A lone tyrosine, set among aliphatic side chains on a helix near the C terminus, distinguished the binding site on this DNA-binding MarR family transcriptional regulator from Pseudomonadota. Its designed partner was a minibinder of 79 residues in three helices. Every structure described here was predicted, and every outcome was inferred from those models without any measurement.

Target sequence: MPDTIDAHRLEKRRQATIRSRSRKDKHVYFQGVANARYLLRKVFRMVEERAKRARIDPLAHQALIQIYGSQGKSLRVKDVADRLDISQAFASSLVRVLVDNGYAIRSREGEDKRETRVTVTEAGVALLIGIDAAVQADVDAFTESLSEEDKEQALSILLFYVGTSIESSTSDAPL

Starting binder sequence: SSSSFSSSTRRQLIEALRALLRAVEEKIKDPDLPENQREIYELLANIIRKIIKDPGIDPEELEFIILMVRIIIAIIENM

Co-folded model of the target and the binder:
């Protein structure tokens, strides 16, 4: 008998969760955090599995994302290491895999530049697009499998976690 | 420590959020969209606009927010 999901009920639940953040007993707030983290972990696992199915190491896939997503679509190996929070030696091995598979190339800029930059090939861009599309399909299938109650709960939690209150709350920090 | 990588990365993430906002705004304009979905998309759009204007959200949190926005959109599309 419950109605379709509606914005008023979502906003009411979102506001209740926000109010629980400032309570002395934070259990309800951490229930929201736990549920949001669980959903995000499921999506991260989908990304990893799709990279594996495409025959690319999940961390090499992440390296490719960081290179292509960077301002100039290029990074130094040390920048890749920093973005992935790994050693430069490990980042270098990931880049070598990407180059060997034709997804990335190394280049040097200018005569005095001592650092090699890595850029993404057209094949590497196609790989990124293909994995993203497959992950989107997995997310769609997962969300389609949710009951209407679970969809409403997930929306409520995610809208809380993503955003600031829609109501004019001028201070989220009492101090 | 706002390291130099943080400011460049933040700009990229804000651009990604603006792209998501535009997609949501296009959904809101669709005359065939069910009204309950339109209202939820409007809530989402308002939240995204506030996030884009908030200079205090660091890049790591922005990445998290972007992923959540994509999940929210997927849920709305399957309502």
């Amino acid at each position: 008998m419950p109605d379709t999901i509606d914005a008023h009920r979502l906003e009411k639940r979102r506001q209740a969760t926000i109010r629980s953040r400032s309570r002395k007993d934070k259990h309800v707030y951490f229930q929201g955090v736990a549920n949001a983290r669980y959903l995000l972990r499921k999506v991260f696992r989908m990304v990893e599995e799709r990279a594996k199915r495409a025959r690319i190491d999940p961390l090499a896939h992440q390296a490719l994302i960081q290179i292509y997503g960077s301002q100039g679509k290029s990074l130094r190996v040390k920048d890749v290491a920093d973005r992935l929070d790994i050693s430069q030696a490990f980042a270098s091995s990931l880049v070598r895999v990407l180059v060997d598979n034709g997804y990335a190339i190394r280049s040097r800029e200018g005569e005095d530049k001592r650092e090699t930059r890595v850029t993404v090939t057209e094949a590497g861009v196609a790989l990124l697009i293909g994995i993203d599309a497959a992950v989107q399909a997995d997310v769609d299938a997962f969300t389609e499998s949710l009951s209407e109650e679970d969809k409403e709960q997930a929306l409520s939690i995610l809208l809380f976690y993503v955003g600031t209150s829609i109501e004019s709350s001028t201070s989220d920090a009492p101090l | 420590s706002s390291s130099s990588f943080s400011s460049s990365t933040r700009r990229q993430l804000i651009e990604a959020l603006r792209a998501l906002l535009r997609a949501v705004e296009e959904k809101i304009k669709d005359p065939d969209l069910p009204e309950n979905q339109r209202e939820i998309y409007e809530l989402l759009a308002n939240i995204i606009r506030k996030i884009i204007k908030d200079p205090g959200i660091d890049p790591e949190e922005l990445e998290f927010i972007i992923l959540m926005v994509r999940i929210i959109i997927a849920i709305i599309e399957n309502m």

At the outset, the binder's third helix laid Phe64, Leu67, Met68, Ile71, Ile72 and Ile75 across a largely hydrophobic target surface that included that tyrosine, Tyr161, along with Leu40, Phe44, Leu155 and Leu158. The second helix reached the target's N-terminal segment and Val162, and the first met its Gly69 and Arg83. Each variant was compared with the parent sequence, the best design up to that point.

On prediction, E61R with A74S made binding stronger. Binder Glu61 had held no steady contact, whereas arginine hydrogen-bonded to the backbone of target Ser165. Farther along the third helix, Ala74 had only grazed the target, and serine formed hydrogen bonds to its Asp140 and Thr143. Both replacements plausibly supplied donors to available acceptors, though their contributions could not be separated. This variant became the parent sequence.

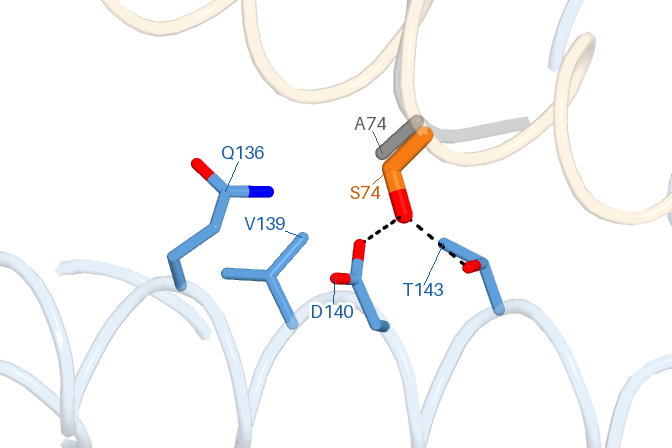
A74S is shown with the old side chain in gray, the new in orange, and target Gln136, Val139, Asp140 and Thr143 in blue. Dashes in these pictures mark polar contacts in a single prediction; the description keeps to bonds found in a majority of the models.

The pair I71V and N78L, both in the third helix, was predicted to leave the binder holding the target far less tightly. Valine kept the isoleucine's contacts with target Val43 and Leu158. Leucine gave up the asparagine's hydrogen bond to target Thr143 and its contact with Glu144, lying instead against Asp140 and Thr143. A hydrocarbon may have suited that acidic patch poorly, or the shorter valine may have packed more loosely.

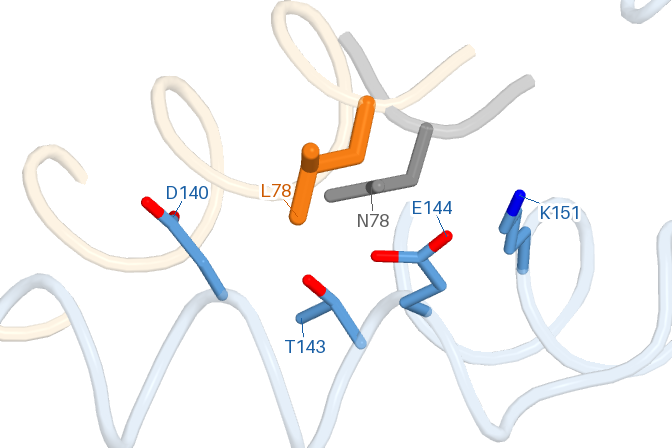
N78L is shown beside target Asp140, Thr143, Glu144 and Lys151.

Between the parent sequence and the variant carrying L44F and L67M, the better predicted binder was the parent, by a wide margin. Leu44 of the binder's second helix had brushed target Leu159, while binder Leu67 had rested against target Leu40, Val43 and Phe44. The variant could not be placed reliably, so no new contacts explained the loss.

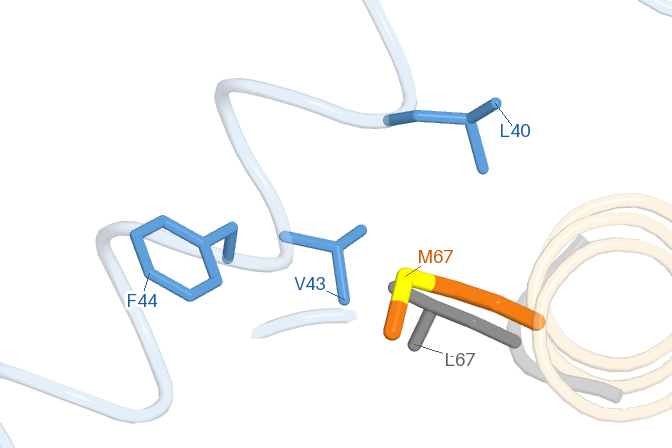
L67M is shown beside target Leu40, Val43 and Phe44.

With M68Y and N78L, predicted binding moved sharply downward. Binder Met68 had lain among target Leu40, Leu158, Tyr161 and Val162, where a rigid phenolic ring might not have fitted. No dependable complex emerged, however, and the repeated loss of the polar Asn78 from the binder could also have been responsible.

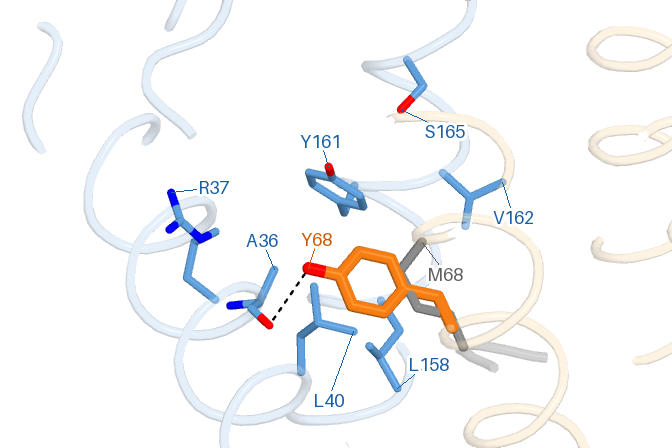
M68Y is shown among target Leu40, Leu158, Tyr161 and Val162.

In silico, R61M with I72Y lowered affinity for the target. Methionine still touched target Ser165 but could not donate the arginine's hydrogen bond. Tyrosine met the same target leucines, 155, 158 and 159, as isoleucine had. The missing bond, or a bulky polar ring on an aliphatic surface, may have accounted for the decline.

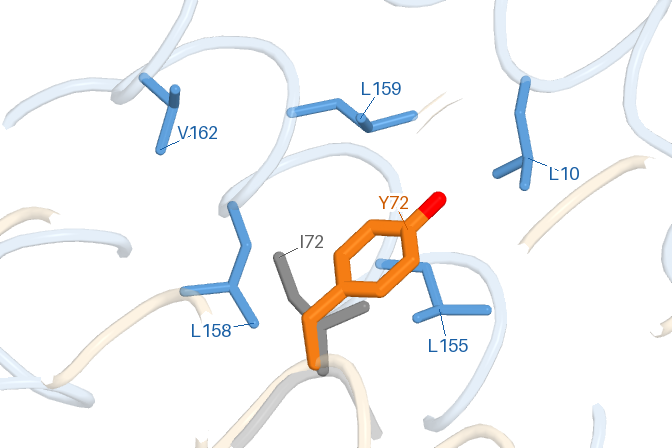
I72Y is shown beside target Leu155, Leu158 and Leu159.

According to the models, E63D with S74E made binding much weaker. Glu63 of the binder's third helix had scarcely reached target Gln66, whereas binder Ser74 had bonded to target Asp140 and Thr143. The variant's placement was uncertain, but a glutamate at 74 would presumably have brought both bulk and like charge up to that aspartate.

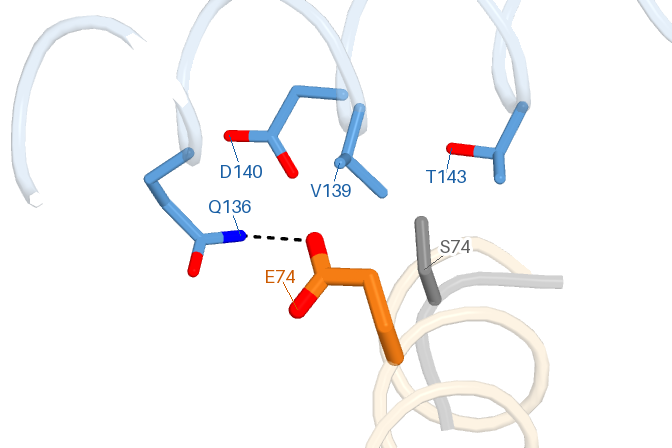
S74E is shown beside target Gln136, Val139, Asp140 and Thr143.

The replacements R61T and M68I were expected to leave the binder less tightly bound. Threonine only skimmed target Ser165, without the backbone hydrogen bond, while isoleucine retained the methionine's hydrophobic partners. Both variants that removed the binder's Arg61 had now declined, suggesting value in a long donor there, although neither isolated it.

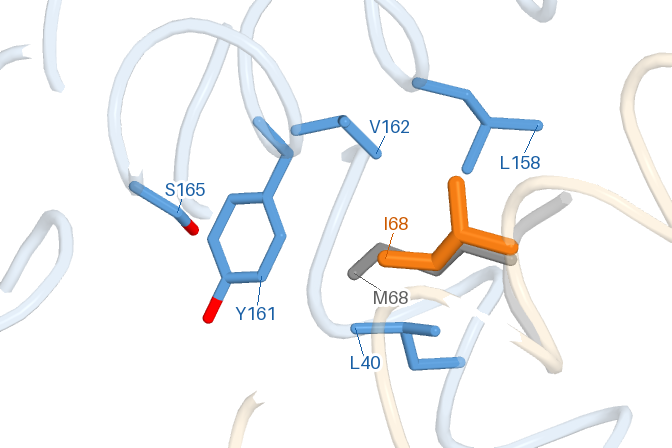
M68I is shown among target Leu40, Leu158, Tyr161 and Val162.

Of the parent sequence and the variant with I47F and M68A, the variant was the better binder in the models. Ile47 of the binder's second helix had made only glancing contact, but phenylalanine lay against target Arg14, Leu159, Val162, Gly163 and Ile166. Alanine at 68 largely withdrew from the methionine's partners, and binder Ser8 and Gln12 gained hydrogen bonds to target Arg83. The ring probably exploited the open surface over the glycine, and the alanine may have let the helices settle differently. Both replacements passed into the parent sequence.

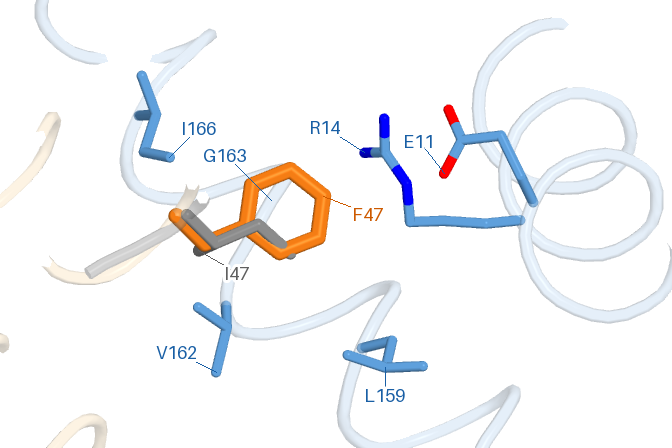
I47F is shown among target Arg14, Leu159, Val162, Gly163 and Ile166.

For F47L with I75D, the direction of computed binding was steeply downward. The binder lost the ring at 47 together with Ile75, which had nestled against target Thr143, Lys151, Ala154 and Leu155. No trustworthy arrangement was found. Burying a carboxylate in the isoleucine's place would likely have been costly, since it must shed its water.

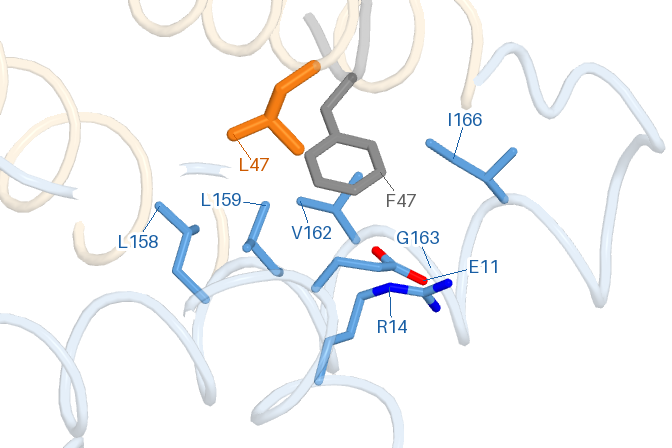
F47L is shown among target Arg14, Leu159, Val162, Gly163 and Ile166.

By calculation, F64M with I75D greatly reduced affinity. Binder Phe64 had sat in a partly aromatic cluster with target Leu40, Phe44 and Tyr161, and again the variant had no well-defined position. The aspartate shared with the preceding variant was a natural suspect, but each had also lost a contacting ring.

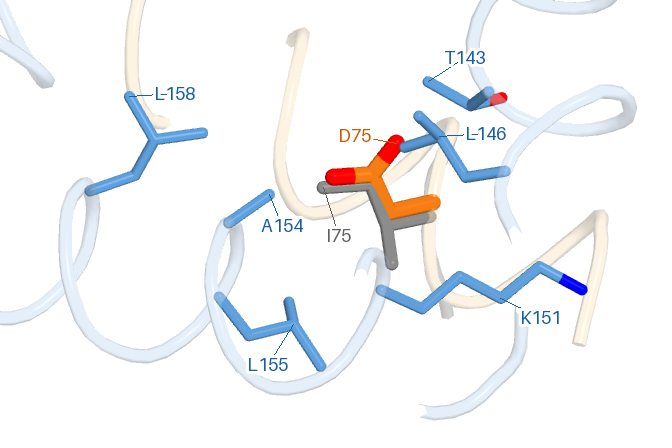
I75D is shown near target Thr143, Lys151, Ala154 and Leu155, with the variant laid onto the parent's pose.

On prediction, I65L with N78R made binding no different to speak of. Leucine added target Tyr161 and Val162 to the isoleucine's contact with Ser165. Arginine exchanged the hydrogen bond to target Thr143 for salt bridges with Asp140 and Glu144, while binder Gln12 lost its bond to target Gly69. Gains and losses may have cancelled, and exposed salt bridges often yield little. The parent sequence was retained.

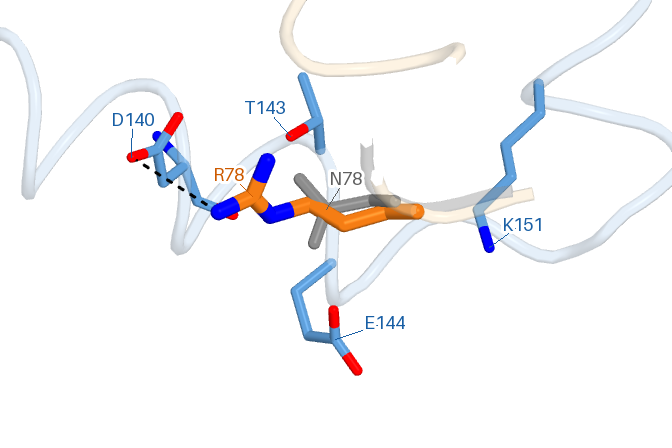
N78R is shown beside target Asp140, Thr143, Glu144 and Lys151.

Together, S8E and I75W left the binder much less tightly bound in the models. Ser8 of the binder's first helix had hydrogen-bonded to target Arg83, a partner that glutamate might also have suited. Crowding by tryptophan in the space beside target Ala154 and Leu155 seemed the likelier cause, though there was no reliable structure to confirm it.

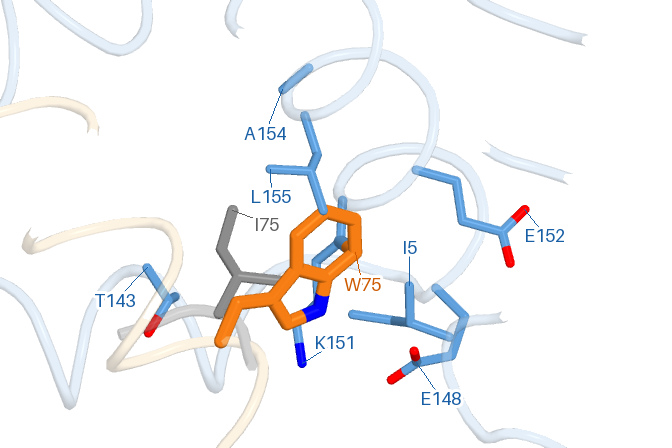
I75W is shown among target Thr143, Lys151, Ala154 and Leu155.

When the variant with I40A and D54S was set against the parent sequence, the parent was by far the better predicted binder. Ile40 of the binder's second helix had covered target Ile5, Asp6, Ala7 and Leu10, whereas alanine merely grazed Ala7. Position 54, in a binder loop, was marginal before and after. The loss therefore probably reflected poorer packing against the target's N-terminal segment.

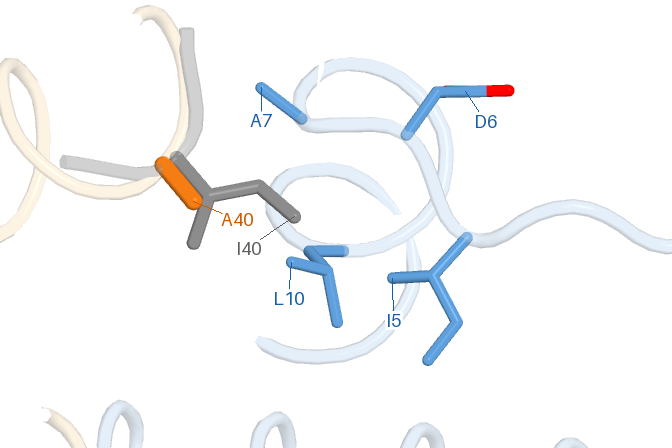
I40A is shown beside target Ile5, Asp6, Ala7 and Leu10.

Under I72Y and S74I, modelled binding fell a long way. Binder Ile72 had fitted against the target's leucines, and isoleucine at 74 lacked the hydroxyl that had engaged target Asp140 and Thr143. Enlarging both side chains may have held the third helix off the surface, but the complex was too uncertain to show this.

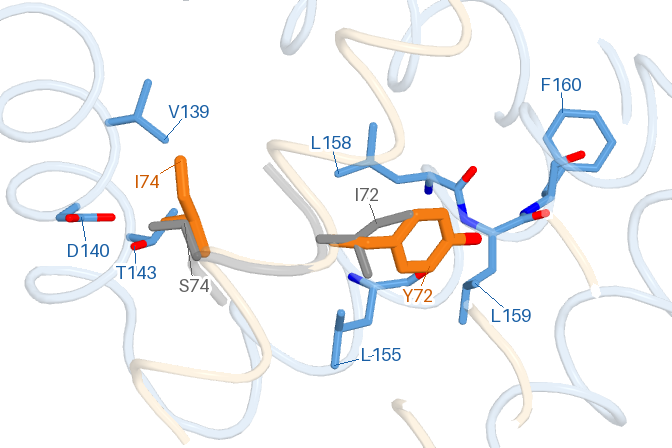
I72Y and S74I are shown near target Asp140, Thr143, Leu155, Leu158 and Leu159, with the variant laid onto the parent's pose.

In silico, Q12D with I71R lowered affinity severely. Binder Gln12 had bonded to target Arg83 and the backbone of Gly69, and aspartate kept no steady contact. The binder adopted a different pose, in which its Arg71 lay against the like-charged target Arg55, away from Val43 and Leu158. That hydrophobic seat presumably could not accommodate a charge.

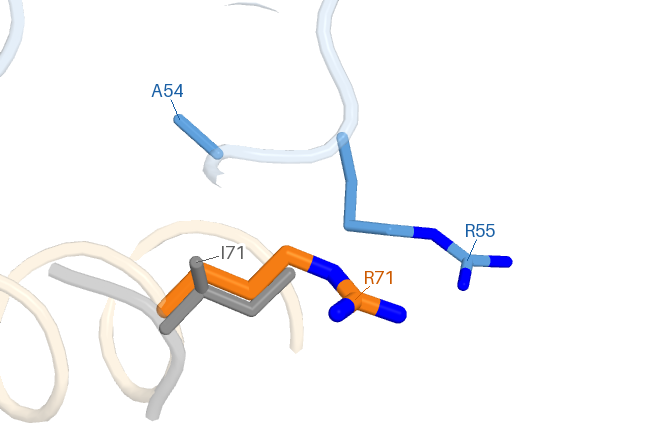
I71R is shown beside target Ala54 and Arg55, with the old binder laid onto the new pose.

The pair R11K and K50G was predicted to leave the binder about as tightly bound as before. In the first helix, lysine lost the arginine's faint contact with target Gln71, and in the second, glycine kept only a trace of the lysine's packing against target Ile166. These contacts apparently contributed little. Neither replacement was carried forward.

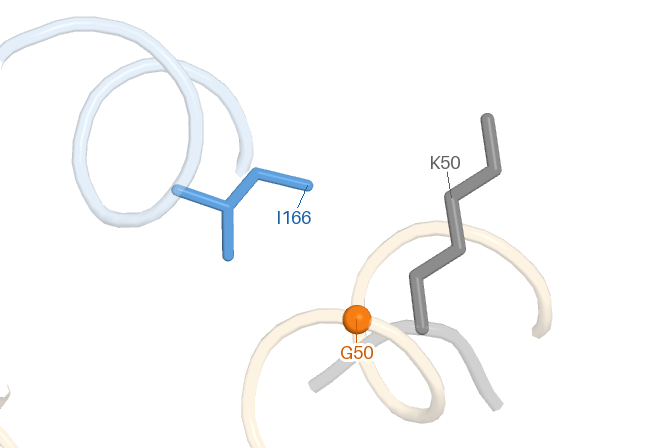
K50G is shown beside target Ile166.

Between the parent sequence and the variant bearing F5K and I72Y, the computed advantage lay heavily with the parent. Phe5 of the binder's first helix had leaned on target Asp82, and the variant found no convincing placement. Every variant with tyrosine at 72 had declined, suggesting a poor match with the target's leucines, although it always came with another replacement.

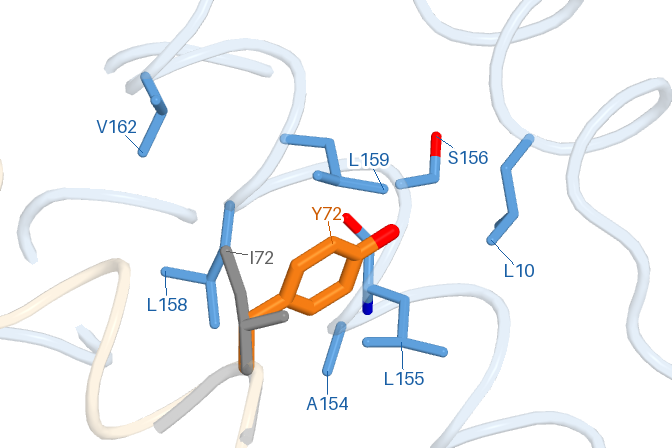
I72Y is shown near target Leu155, Leu158 and Leu159, with the variant laid onto the parent's pose.

With F5Y and I75L, predicted binding stayed roughly level. Tyrosine lost the contact with target Asp82, which suggested that it was dispensable. Leucine preserved the isoleucine's contacts with target Thr143, Lys151, Ala154 and Leu155, although binder Ile72 slipped off that last residue. Similar size and hydrophobicity seemed sufficient at 75, and the parent sequence stood.

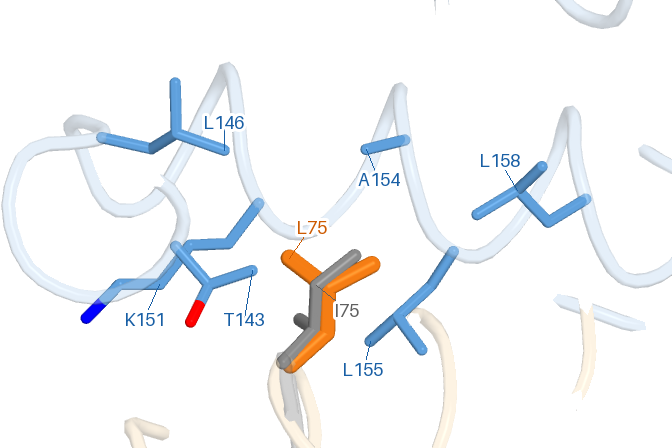
I75L is shown among target Thr143, Lys151, Ala154 and Leu155.

The best design overall carried I47F, E61R, M68A and A74S. Its interface was modelled with confidence, and it was predicted to bind far better than the starting design.

Final binder sequence: SSSSFSSSTRRQLIEALRALLRAVEEKIKDPDLPENQREIYELLANFIRKIIKDPGIDPERLEFIILAVRIIISIIENM

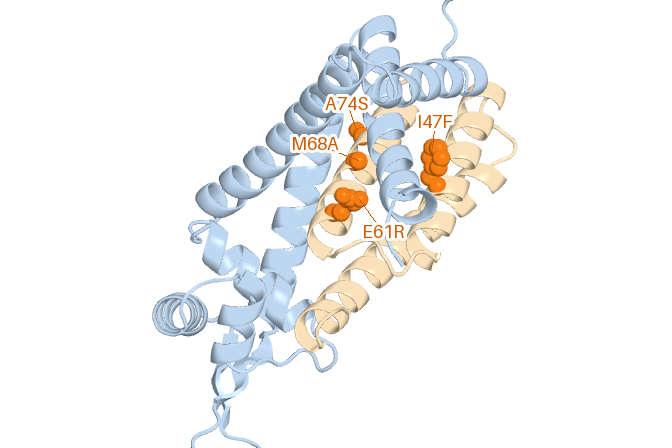
The final complex is shown with the target in pale blue, the binder in pale orange, and the side chains that differ from the start as orange spheres.

The predictions favored a hydrophobic face on the binder's third helix, with Phe64 and Leu67 against target Phe44, and medium aliphatic side chains at 71, 72 and 75 around target Leu155 and Leu158. On the second helix they favored isoleucine at 40 against the target's N-terminal segment, and phenylalanine at 47 over target Gly163, accompanied by alanine at 68. Around this core they preferred polar groups: arginine at 61 near target Ser165, a small hydroxyl at 74 for target Asp140 and Thr143, and asparagine or arginine at 78. Binder Arg70 paired with target Asp132 but was never varied, while binder positions 5, 11 and 50 tolerated some change.

The predictions disfavored variants with charge at 71 or 75, large aromatic rings at 68, 72 or 75, bigger side chains at 74, leucine at 78, or truncation at 40. Because the replacements always came in pairs, each of these preferences remained an inference about the individual position.